The target is the heme ABC exporter ATP-binding protein CcmA from Pseudomonadota.

Target sequence: MKLTADNLTCERGGRIVFAGIGFSLGEGQLMQLTGPNGAGKSSLLRLIAGLNEAAAGTLVLAGGDSDLTIGQQAHYIAHQEAVKTALTVEENLAFWRDFLGGGSLEAALEAFALSRFASFQAGLLSAGQKRRLALARLALITRRLWLLDEPTVGLDTASLARLVAVMSAHLDRGGMIIAATHVPLGRDPDLRLDLEGRT

Starting nanobody, numbered sequentially along the chain: QVQLVESGGGLVQPRGSLRLSCAASGFTKSIQFFSWYRQAPGKEREMVSTIDRLTGSTNYSDSVKGRFTISRDNAKNTVYLHMNSLKPEDTAVYYCNAYTPLDDPWGQGTQVTVSS

Modelled complex:
């Protein structure tokens, strides 16, 4: 499985956000996205996830399911990822498992230290707890490509270590990660892409 | 952004039928799931039914199984709730909801009243 971008160009409101972006990401590889806020890190992740259209260029996931978009075969965790506040923590995870397939709710809750909150309505969670709930999908549902937008923001030291462990295990199994972050991820990235000045 | 507009609510007699519609606009390709929720006076909002936009897989709360059917028309970006065998207990404001990785938008709701 290999994700290849060639001459990707993103435009928003008639303004070029970035242009001429190219990369090739293979199994077990981590790509780190860097650049100042507003340089297009989130725009690139959303473009790969199929939430925006490219103004130019190509993006191909070789070895994937041709009947699915890239985003349907990926985890995309937005900077401020929504959770279903009307559902409990357990119901949020069960909702995704029931439609997307997945493993153990118990294991996913434990991976992010949410087991004691399972019956809590998600609207009652702190911002940090909601963040961990959004990330718990990484441990619940198997996807080969992870698109993570500032995944470490709002995490305490213990939660960061849990995320790093989950990410490391994913890479060790031949998974792929693109992460927009300035924080060390416990291993050196195989690729670095700096979006500063790429207009 | 995704925006949702419900329609089709109204007053209906017990054992009657009603069809709710929810039209989605904006970047509808980002929608993974459509859901119907309802909220009766003095009660918390509860899930009624959900449909996967791409696969068409559905889920129903126990209270509506066999009576309600959720469906979608992706060409029209519209989801429907077909309600049959209505009971006074089904009286509520019904809300359309969508899930996307970017947000979890809600419609403004449509009132369904089943006369006793």
């Amino acid at each position: 499985m290999k994700l290849t971008a060639d001459n990707l160009t993103c435009e928003r409101g008639g303004r070029i956000v970035f242009a001429g972006i190219g990369f090739s990401l293979g199994e077990g590889q981590l790509m780190q996205l860097t650049g100042p806020n507003g340089a297009g890190k989130s725009s690139l992740l959303r473009l790969i996830a199929g939430l925006n259209e490219a103004a130019a260029g190509t993006l191909v996931l070789a070895g994937g399911d041709s009947d699915l978009t890239i985003g349907q075969q990926a985890h995309y965790i937005a900077h401020q990822e929504a959770v279903k506040t009307a559902l409990t923590v357990e119901e949020n995870l069960a909702f995704w498992r029931d439609f997307l397939g997945g493993g153990s709710l118990e294991a996913a809750l434990e991976a992010f230290a949410l087991s004691r909150f399972a019956s809590f309505q998600a609207g009652l969670l702190s911002a940090g707890q909601k963040r961990r709930l959004a990330l718990a999908r990484l441990a619940l549902i198997t996807r080969r490509l992870w698109l993570l937008d500032e995944p470490t923001v709002g995490l305490d030291t213990a939660s960061l270590a849990r995320l790093v462990a989950v990410m490391s295990a994913h890479l060790d199994r031949g998974g792929m990660i693109i992460a927009a972050t300035h924080v060390p991820l416990g291993r050196d990235p195989d690729l670095r892409l700096d979006l500063e000045g790429r207009t | 952004q995704v925006q949702l507009v419900e329609s089709g609510g109204g007053l209906v007699q017990p054992r009657g039928s009603l069809r709710l519609s929810c039209a989605a606009s904006g970047f509808t390709k980002s929608i993974q799931f459509f859901s119907w929720y309802r909220q009766a006076p003095g009660k918390e909002r509860e899930m009624v039914s959900t449909i996967d936009r791409l696969t068409g897989s559905t889920n129903y709360s126990d209270s509506v199984k066999g009576r309600f059917t959720i469906s979608r028309d992706n060409a029209k970006n519209t989801v429907y709730l077909h309600m049959n065998s209505l009971k006074p207990e089904d009286t509520a404001v019904y809300y359309c909801n969508a899930y996307t990785p970017l947000d979890d938008p809600w419609g403004q709701g449509t009132q369904v009243t089943v006369s006793s």

All structures and binding effects described here come from computation, not from experiment.

The first trial changed the nanobody from S to R at position 57 and P to L at position 101, for a large predicted loss. S57 in CDR2 had rested against the target's F99, and P101 in CDR3 against its L51 and Y76. The variant could not be placed reliably, leaving its contacts unknown, and the starting design was kept.

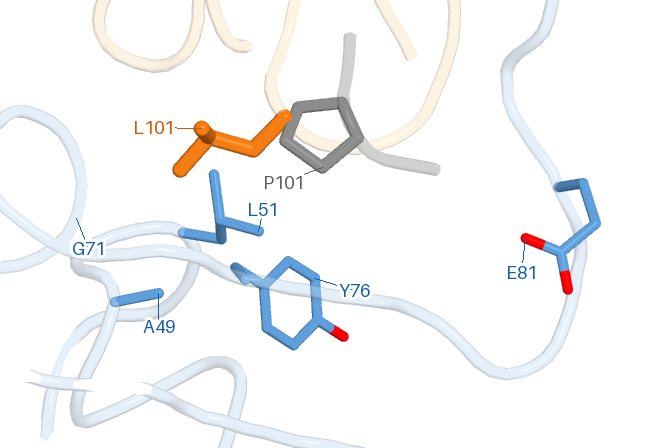
P to L at position 101 near target L51 and Y76, with the old side chain gray, the new one orange and target residues blue. Throughout, dashed lines are the polar contacts of just the one model drawn; the text counts only contacts that most of the models share.

The second trial, S to R at position 35 and N to A at position 97, also produced a large predicted loss. S35 in CDR1 had grazed target F95, while N97 in CDR3 had hydrogen-bonded to target K84. Alanine cannot form that side-chain bond, and arginine may have been repelled by the lysine.

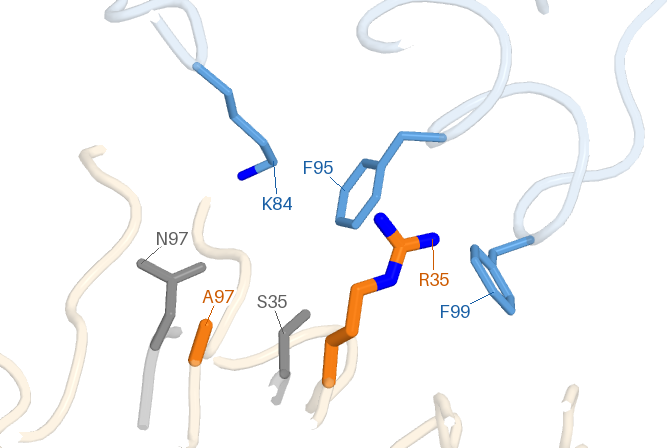
S to R at position 35 and N to A at position 97, with target K84, F95 and F99.

Y to V at position 99 and D to L at position 104, both in CDR3, gave the third trial a steep predicted loss. Y99 had hydrogen-bonded to target E81 and R137 and lain against W96, and D104 had formed a salt bridge with target K84. Neither replacement could supply those polar interactions.

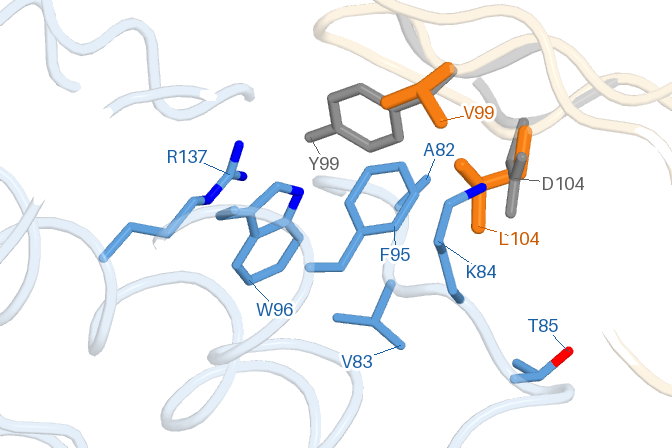
Y to V at position 99 and D to L at position 104, laid onto the earlier pose near target K84, W96 and R137.

The fourth trial combined S to G at position 30 with Y to L at position 99, and the predicted gain was large. Position 30 in CDR1 only brushed target L51, before and after. L99 gave up the tyrosine's contacts and settled against target A82 and K84, whose methyl group and long carbon stem suit an aliphatic partner.

Elsewhere, the nanobody's K29 met target L51, Y37 met K84, and D104 gained a hydrogen bond to the backbone of T85. Its P101 lost contact with L51, and L102 with Y76. The benefit may have come from this broader resettling, although the two changes could not be separated. This became the best design so far.

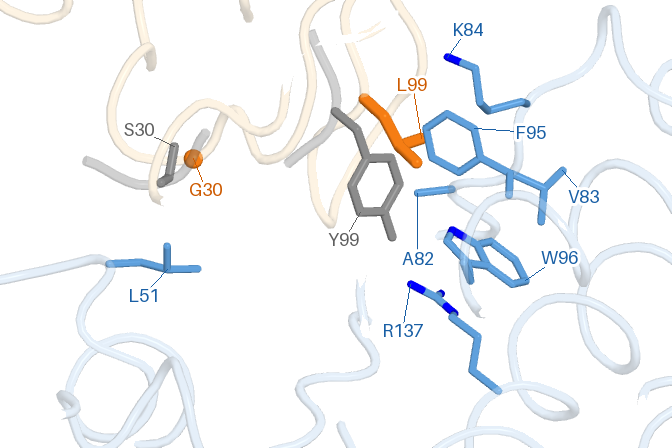
Y to L at position 99 and S to G at position 30, with target L51, A82, K84 and W96.

In the fifth trial, D to H at position 103 and D to P at position 104 brought a large predicted loss. D103 had scarcely reached target A82, but D104 had held both K84 and the T85 backbone. Proline removes the carboxylate and restricts the loop, either of which could have disturbed that attachment.

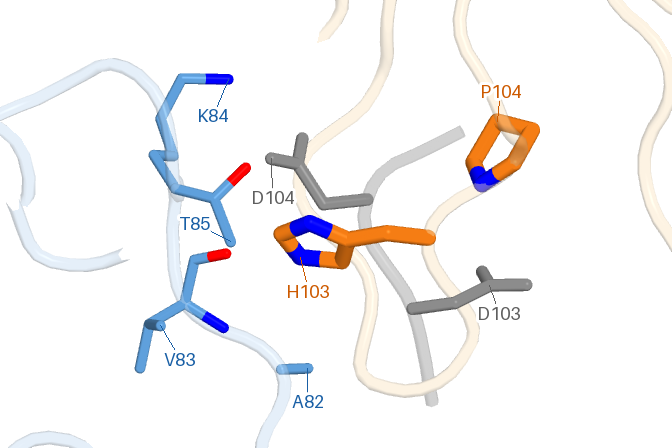
D to H at position 103 and D to P at position 104, laid onto the earlier pose near target A82, K84 and T85.

The sixth trial made D to F at position 52 and L to M at position 99. A heavy predicted loss followed, with no dependable model of the complex. D52 in CDR2 had adjoined target F99, and L99 had lain against A82 and K84. Both replacements might seem suited to such nonpolar contacts, so these did not explain the result.

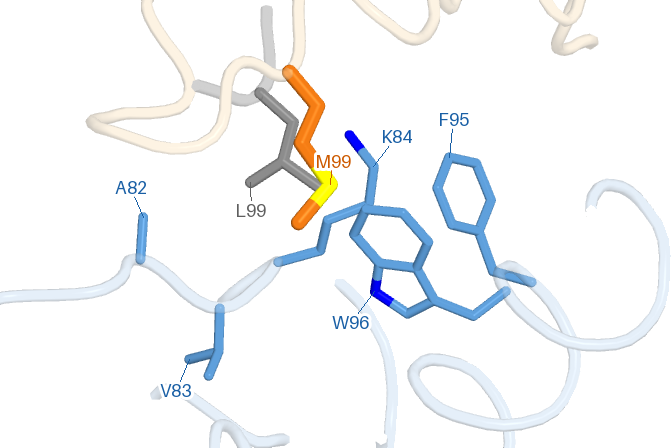
L to M at position 99 beside target A82, K84 and W96.

With Q to E at position 32 and P to M at position 101, the seventh trial showed a clear predicted gain. Q32 in CDR1 had only skimmed target R137, whereas the negatively charged E32 formed a salt bridge with it. P101 had been touching target Y76, and the longer, flexible M101 reached L51 as well.

The nanobody's D104 also fitted against target K84 and T85, while K29 and Y37 lost their recently acquired packing. Charge pairing and wider hydrophobic coverage were both plausible contributors. Both changes were carried forward in the best design so far.

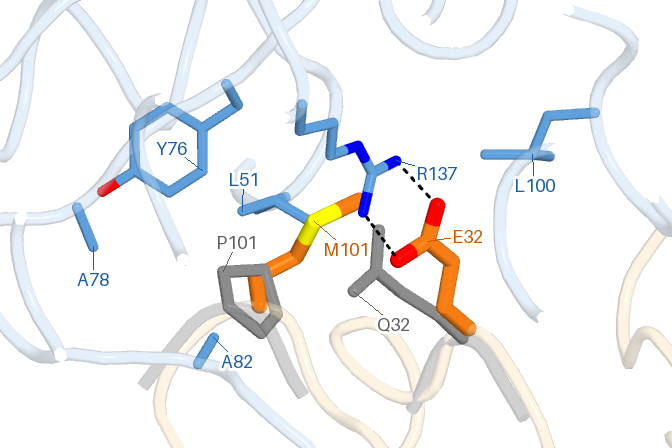
P to M at position 101 and Q to E at position 32, with target L51, Y76 and R137.

The eighth trial, F to I at position 33 and L to Y at position 102, ended in a large predicted loss. F33 in CDR1 had nestled among target F95, F99 and L100, and L102 in CDR3 had leaned on target R46. Isoleucine may have covered the aromatic patch less well, or tyrosine may have been too bulky.

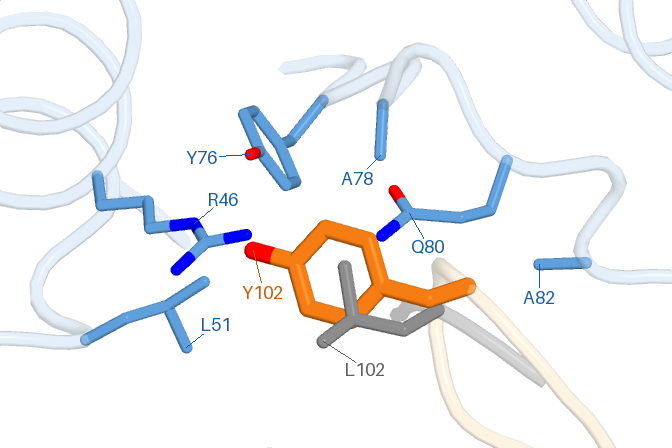
L to Y at position 102, laid onto the earlier pose near target R46, L51 and Y76.

S to E at position 35 and L to S at position 54 led to a large predicted loss in the ninth trial. S35 had lain just within reach of target K84, and L54 in CDR2 against target Q72. Glutamate could in principle pair with the lysine, but it may have lacked room, while serine offered much less packing surface than leucine.

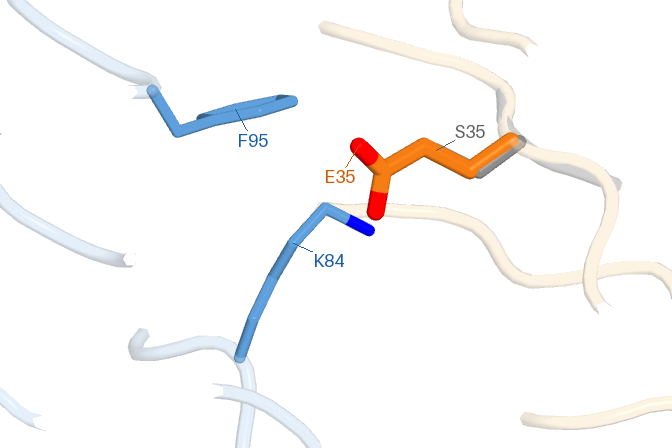
S to E at position 35, laid onto the earlier pose beside target K84 and F95.

For the tenth trial, K to P at position 29 and M to D at position 101, the predicted loss was again large. K29 in CDR1 had formed a salt bridge with target E53, which proline could not maintain. Aspartate put a charge where M101 had covered target L51 and Y76, probably a poor exchange on a hydrophobic surface.

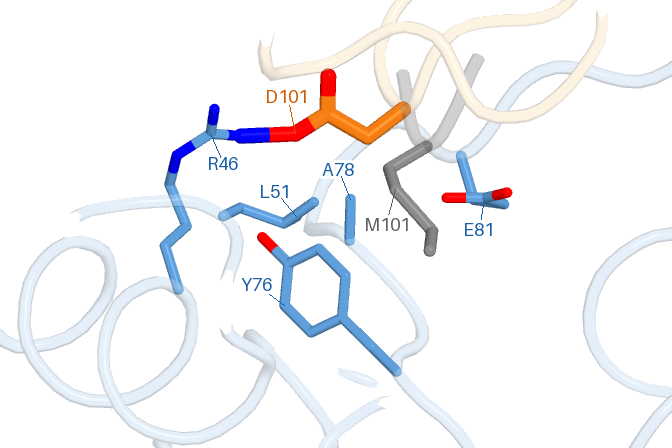
M to D at position 101 near target L51 and Y76.

The eleventh trial paired F to Y at position 27 with L to V at position 99 and suffered a large predicted loss. F27 in CDR1 had contacted target L51, and L99 by then spanned target V83, K84 and W96. Valine, now present in two losing pairs, may have been too short, though the added hydroxyl at position 27 could also have mattered.

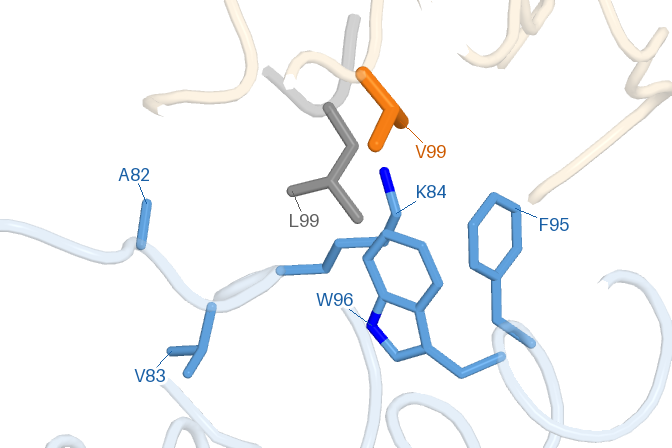
L to V at position 99 among target V83, K84 and W96.

In the twelfth trial, L to W at position 99 and L to E at position 102 caused a large predicted loss. W99 kept target K84 and W96 and exchanged V83 for A82. Where L102 had simply leaned on target R46, E102 formed a salt bridge with it, hydrogen-bonded to Y76 and lay against L51, Y76 and A78.

The nanobody's D104, however, lost its packing and hydrogen bonds with target T85 while gaining a salt bridge to K84. The new contacts may not have repaid that disruption, or the cost of bringing a charge against nonpolar residues.

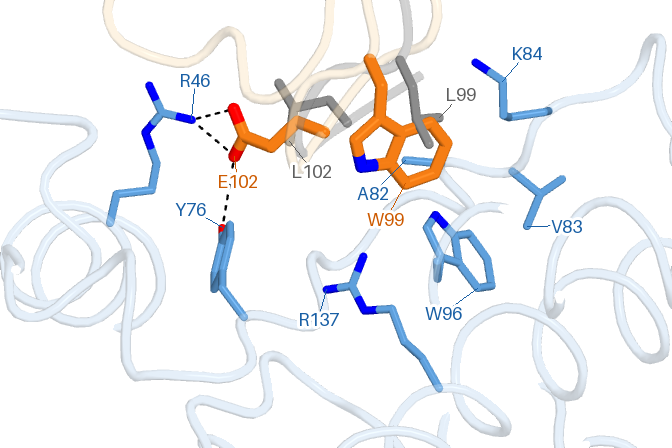
L to W at position 99 and L to E at position 102, with target R46, Y76, K84 and W96.

D to T at position 52 and L to I at position 102 made up the thirteenth trial, a large predicted loss. The original residues had contacted target F99 and R46, respectively. Both replacements branch close to the backbone and may have fitted awkwardly, but no trustworthy placement emerged to show this.

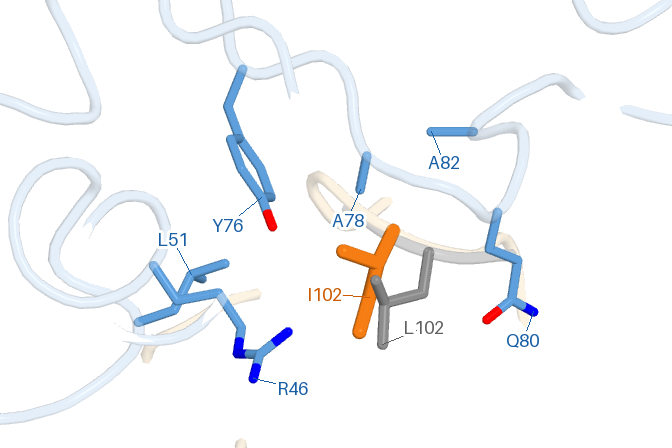
L to I at position 102 near target R46, L51 and Y76.

The fourteenth trial took S to K at position 35 and D to S at position 52, with a sharp predicted loss. Lysine added positive charge near target K84, and serine shortened the side chain adjoining target F99. Long residues of either charge at position 35 had now accompanied losses, suggesting limited space, although none was tested alone.

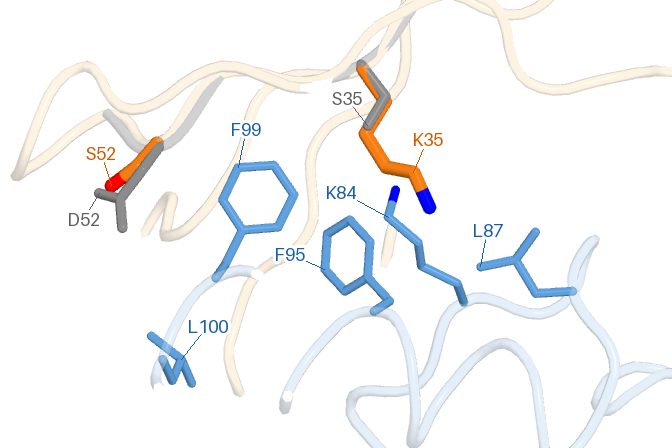
D to S at position 52 and S to K at position 35, laid onto the earlier pose near target K84, F95 and F99.

The fifteenth trial, S to D at position 57 and D to P at position 104, registered a large predicted loss. Aspartate placed a charge by the ring of target F99. D104 had fitted along target V83, K84 and T85, hydrogen-bonding to the threonine's backbone and side chain, an arrangement proline was unlikely to preserve.

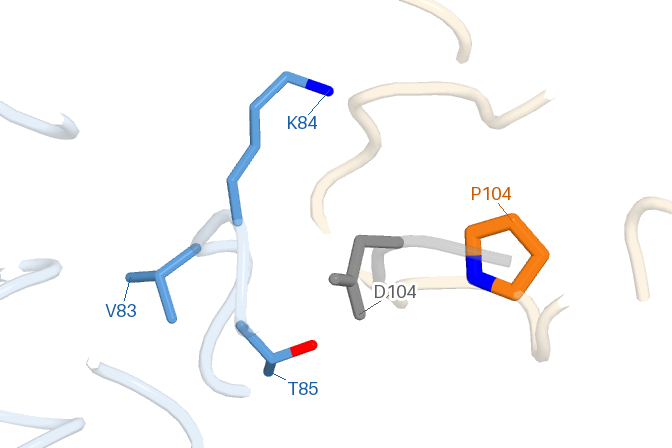
D to P at position 104, laid onto the earlier pose along target V83, K84 and T85.

When the sixteenth trial introduced S to I at position 57 and D to G at position 104, the predicted loss was similarly large. Isoleucine offered a nonpolar partner for target F99, but glycine left no side chain to engage target T85. The variant's binding position remained uncertain.

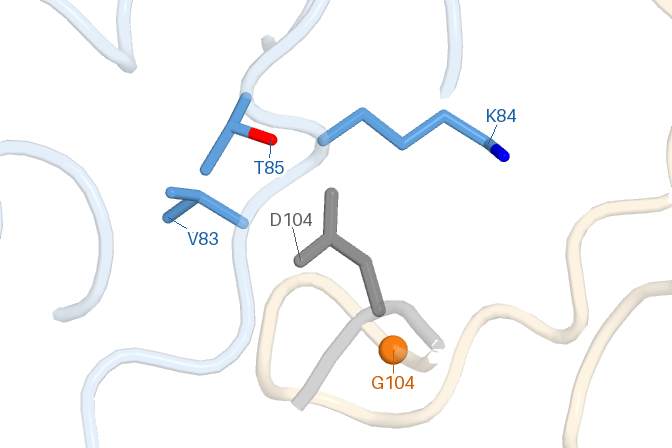
D to G at position 104, laid onto the earlier pose along target V83, K84 and T85.

D to E at position 103 and D to Y at position 104 yielded a large predicted loss in the seventeenth trial. The first change conserved charge at a marginal contact with target A82. The second substituted a bulky ring for the compact carboxylate at target T85 and seemed the likelier cause, since every pair that replaced D104 had lost.

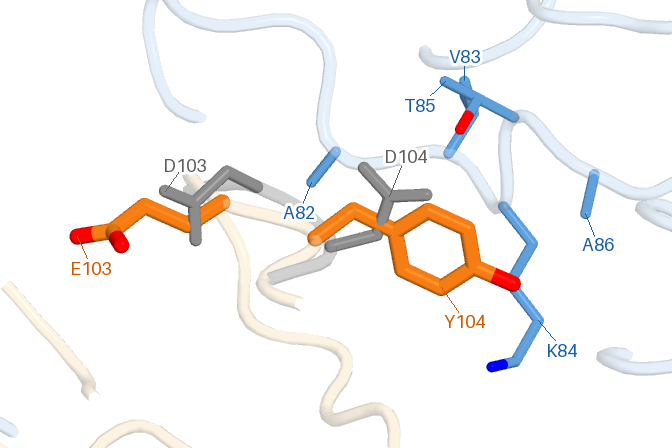
D to Y at position 104 and D to E at position 103, laid onto the earlier pose near target A82, K84 and T85.

The eighteenth trial changed F to L at position 27 and G to S at position 30, for a clear predicted gain. F27 had lain against target L51, whereas L27 only grazed L51 and R46. The restored S30 brushed L51 just as glycine had. In CDR3, L99 gained contact with target F95, hinting at a small shift in seating, since the local contacts did not explain the improvement. Both changes were kept.

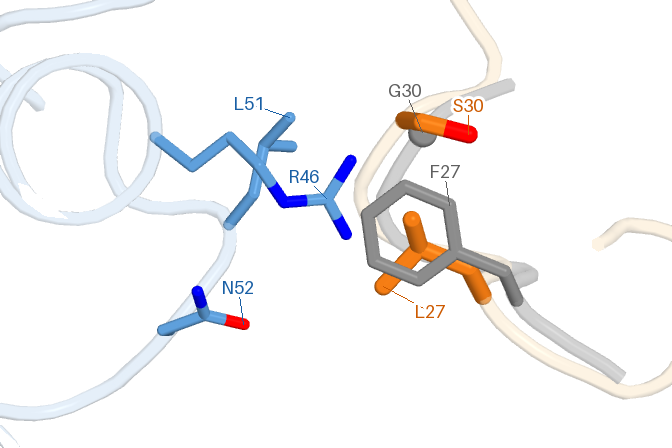
F to L at position 27 and G to S at position 30, with target R46, L51 and N52.

This was the best design overall, with a confidently modelled interface and a large predicted gain over the start. It differed from the starting nanobody by L27, E32, L99 and M101.

Final sequence: QVQLVESGGGLVQPRGSLRLSCAASGLTKSIEFFSWYRQAPGKEREMVSTIDRLTGSTNYSDSVKGRFTISRDNAKNTVYLHMNSLKPEDTAVYYCNALTMLDDPWGQGTQVTVSS

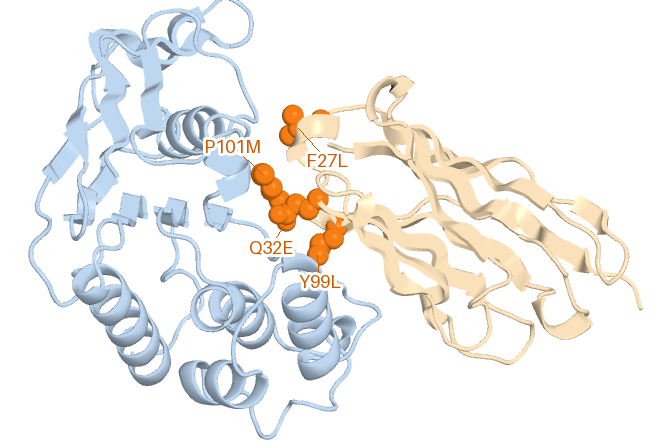
The final complex, with the target pale blue, the nanobody pale orange and the side chains that differ from the start as orange spheres.

The predictions favor a binder that covers two hydrophobic areas of CcmA. Around target F95, W96 and F99, they favor an aromatic ring at binder position 33 and a medium-sized aliphatic leucine at 99, supported by M47, T50, D52, S57 and N59. At target L51 and Y76, they favor a flexible nonpolar residue such as methionine at 101, with leucine at 102 against the nearby R46.

The favored polar partners are an acid at binder position 32 for target R137, a base at 29 for E53, compact hydrogen-bonding residues at 35 and 97 for K84, and aspartate at 104 for T85. The predictions argue against replacing D104, putting long charged residues at 35 or an acid at 101, and making position 99 much smaller or bulkier than leucine. Because all changes came in pairs, each of these preferences remains an inference.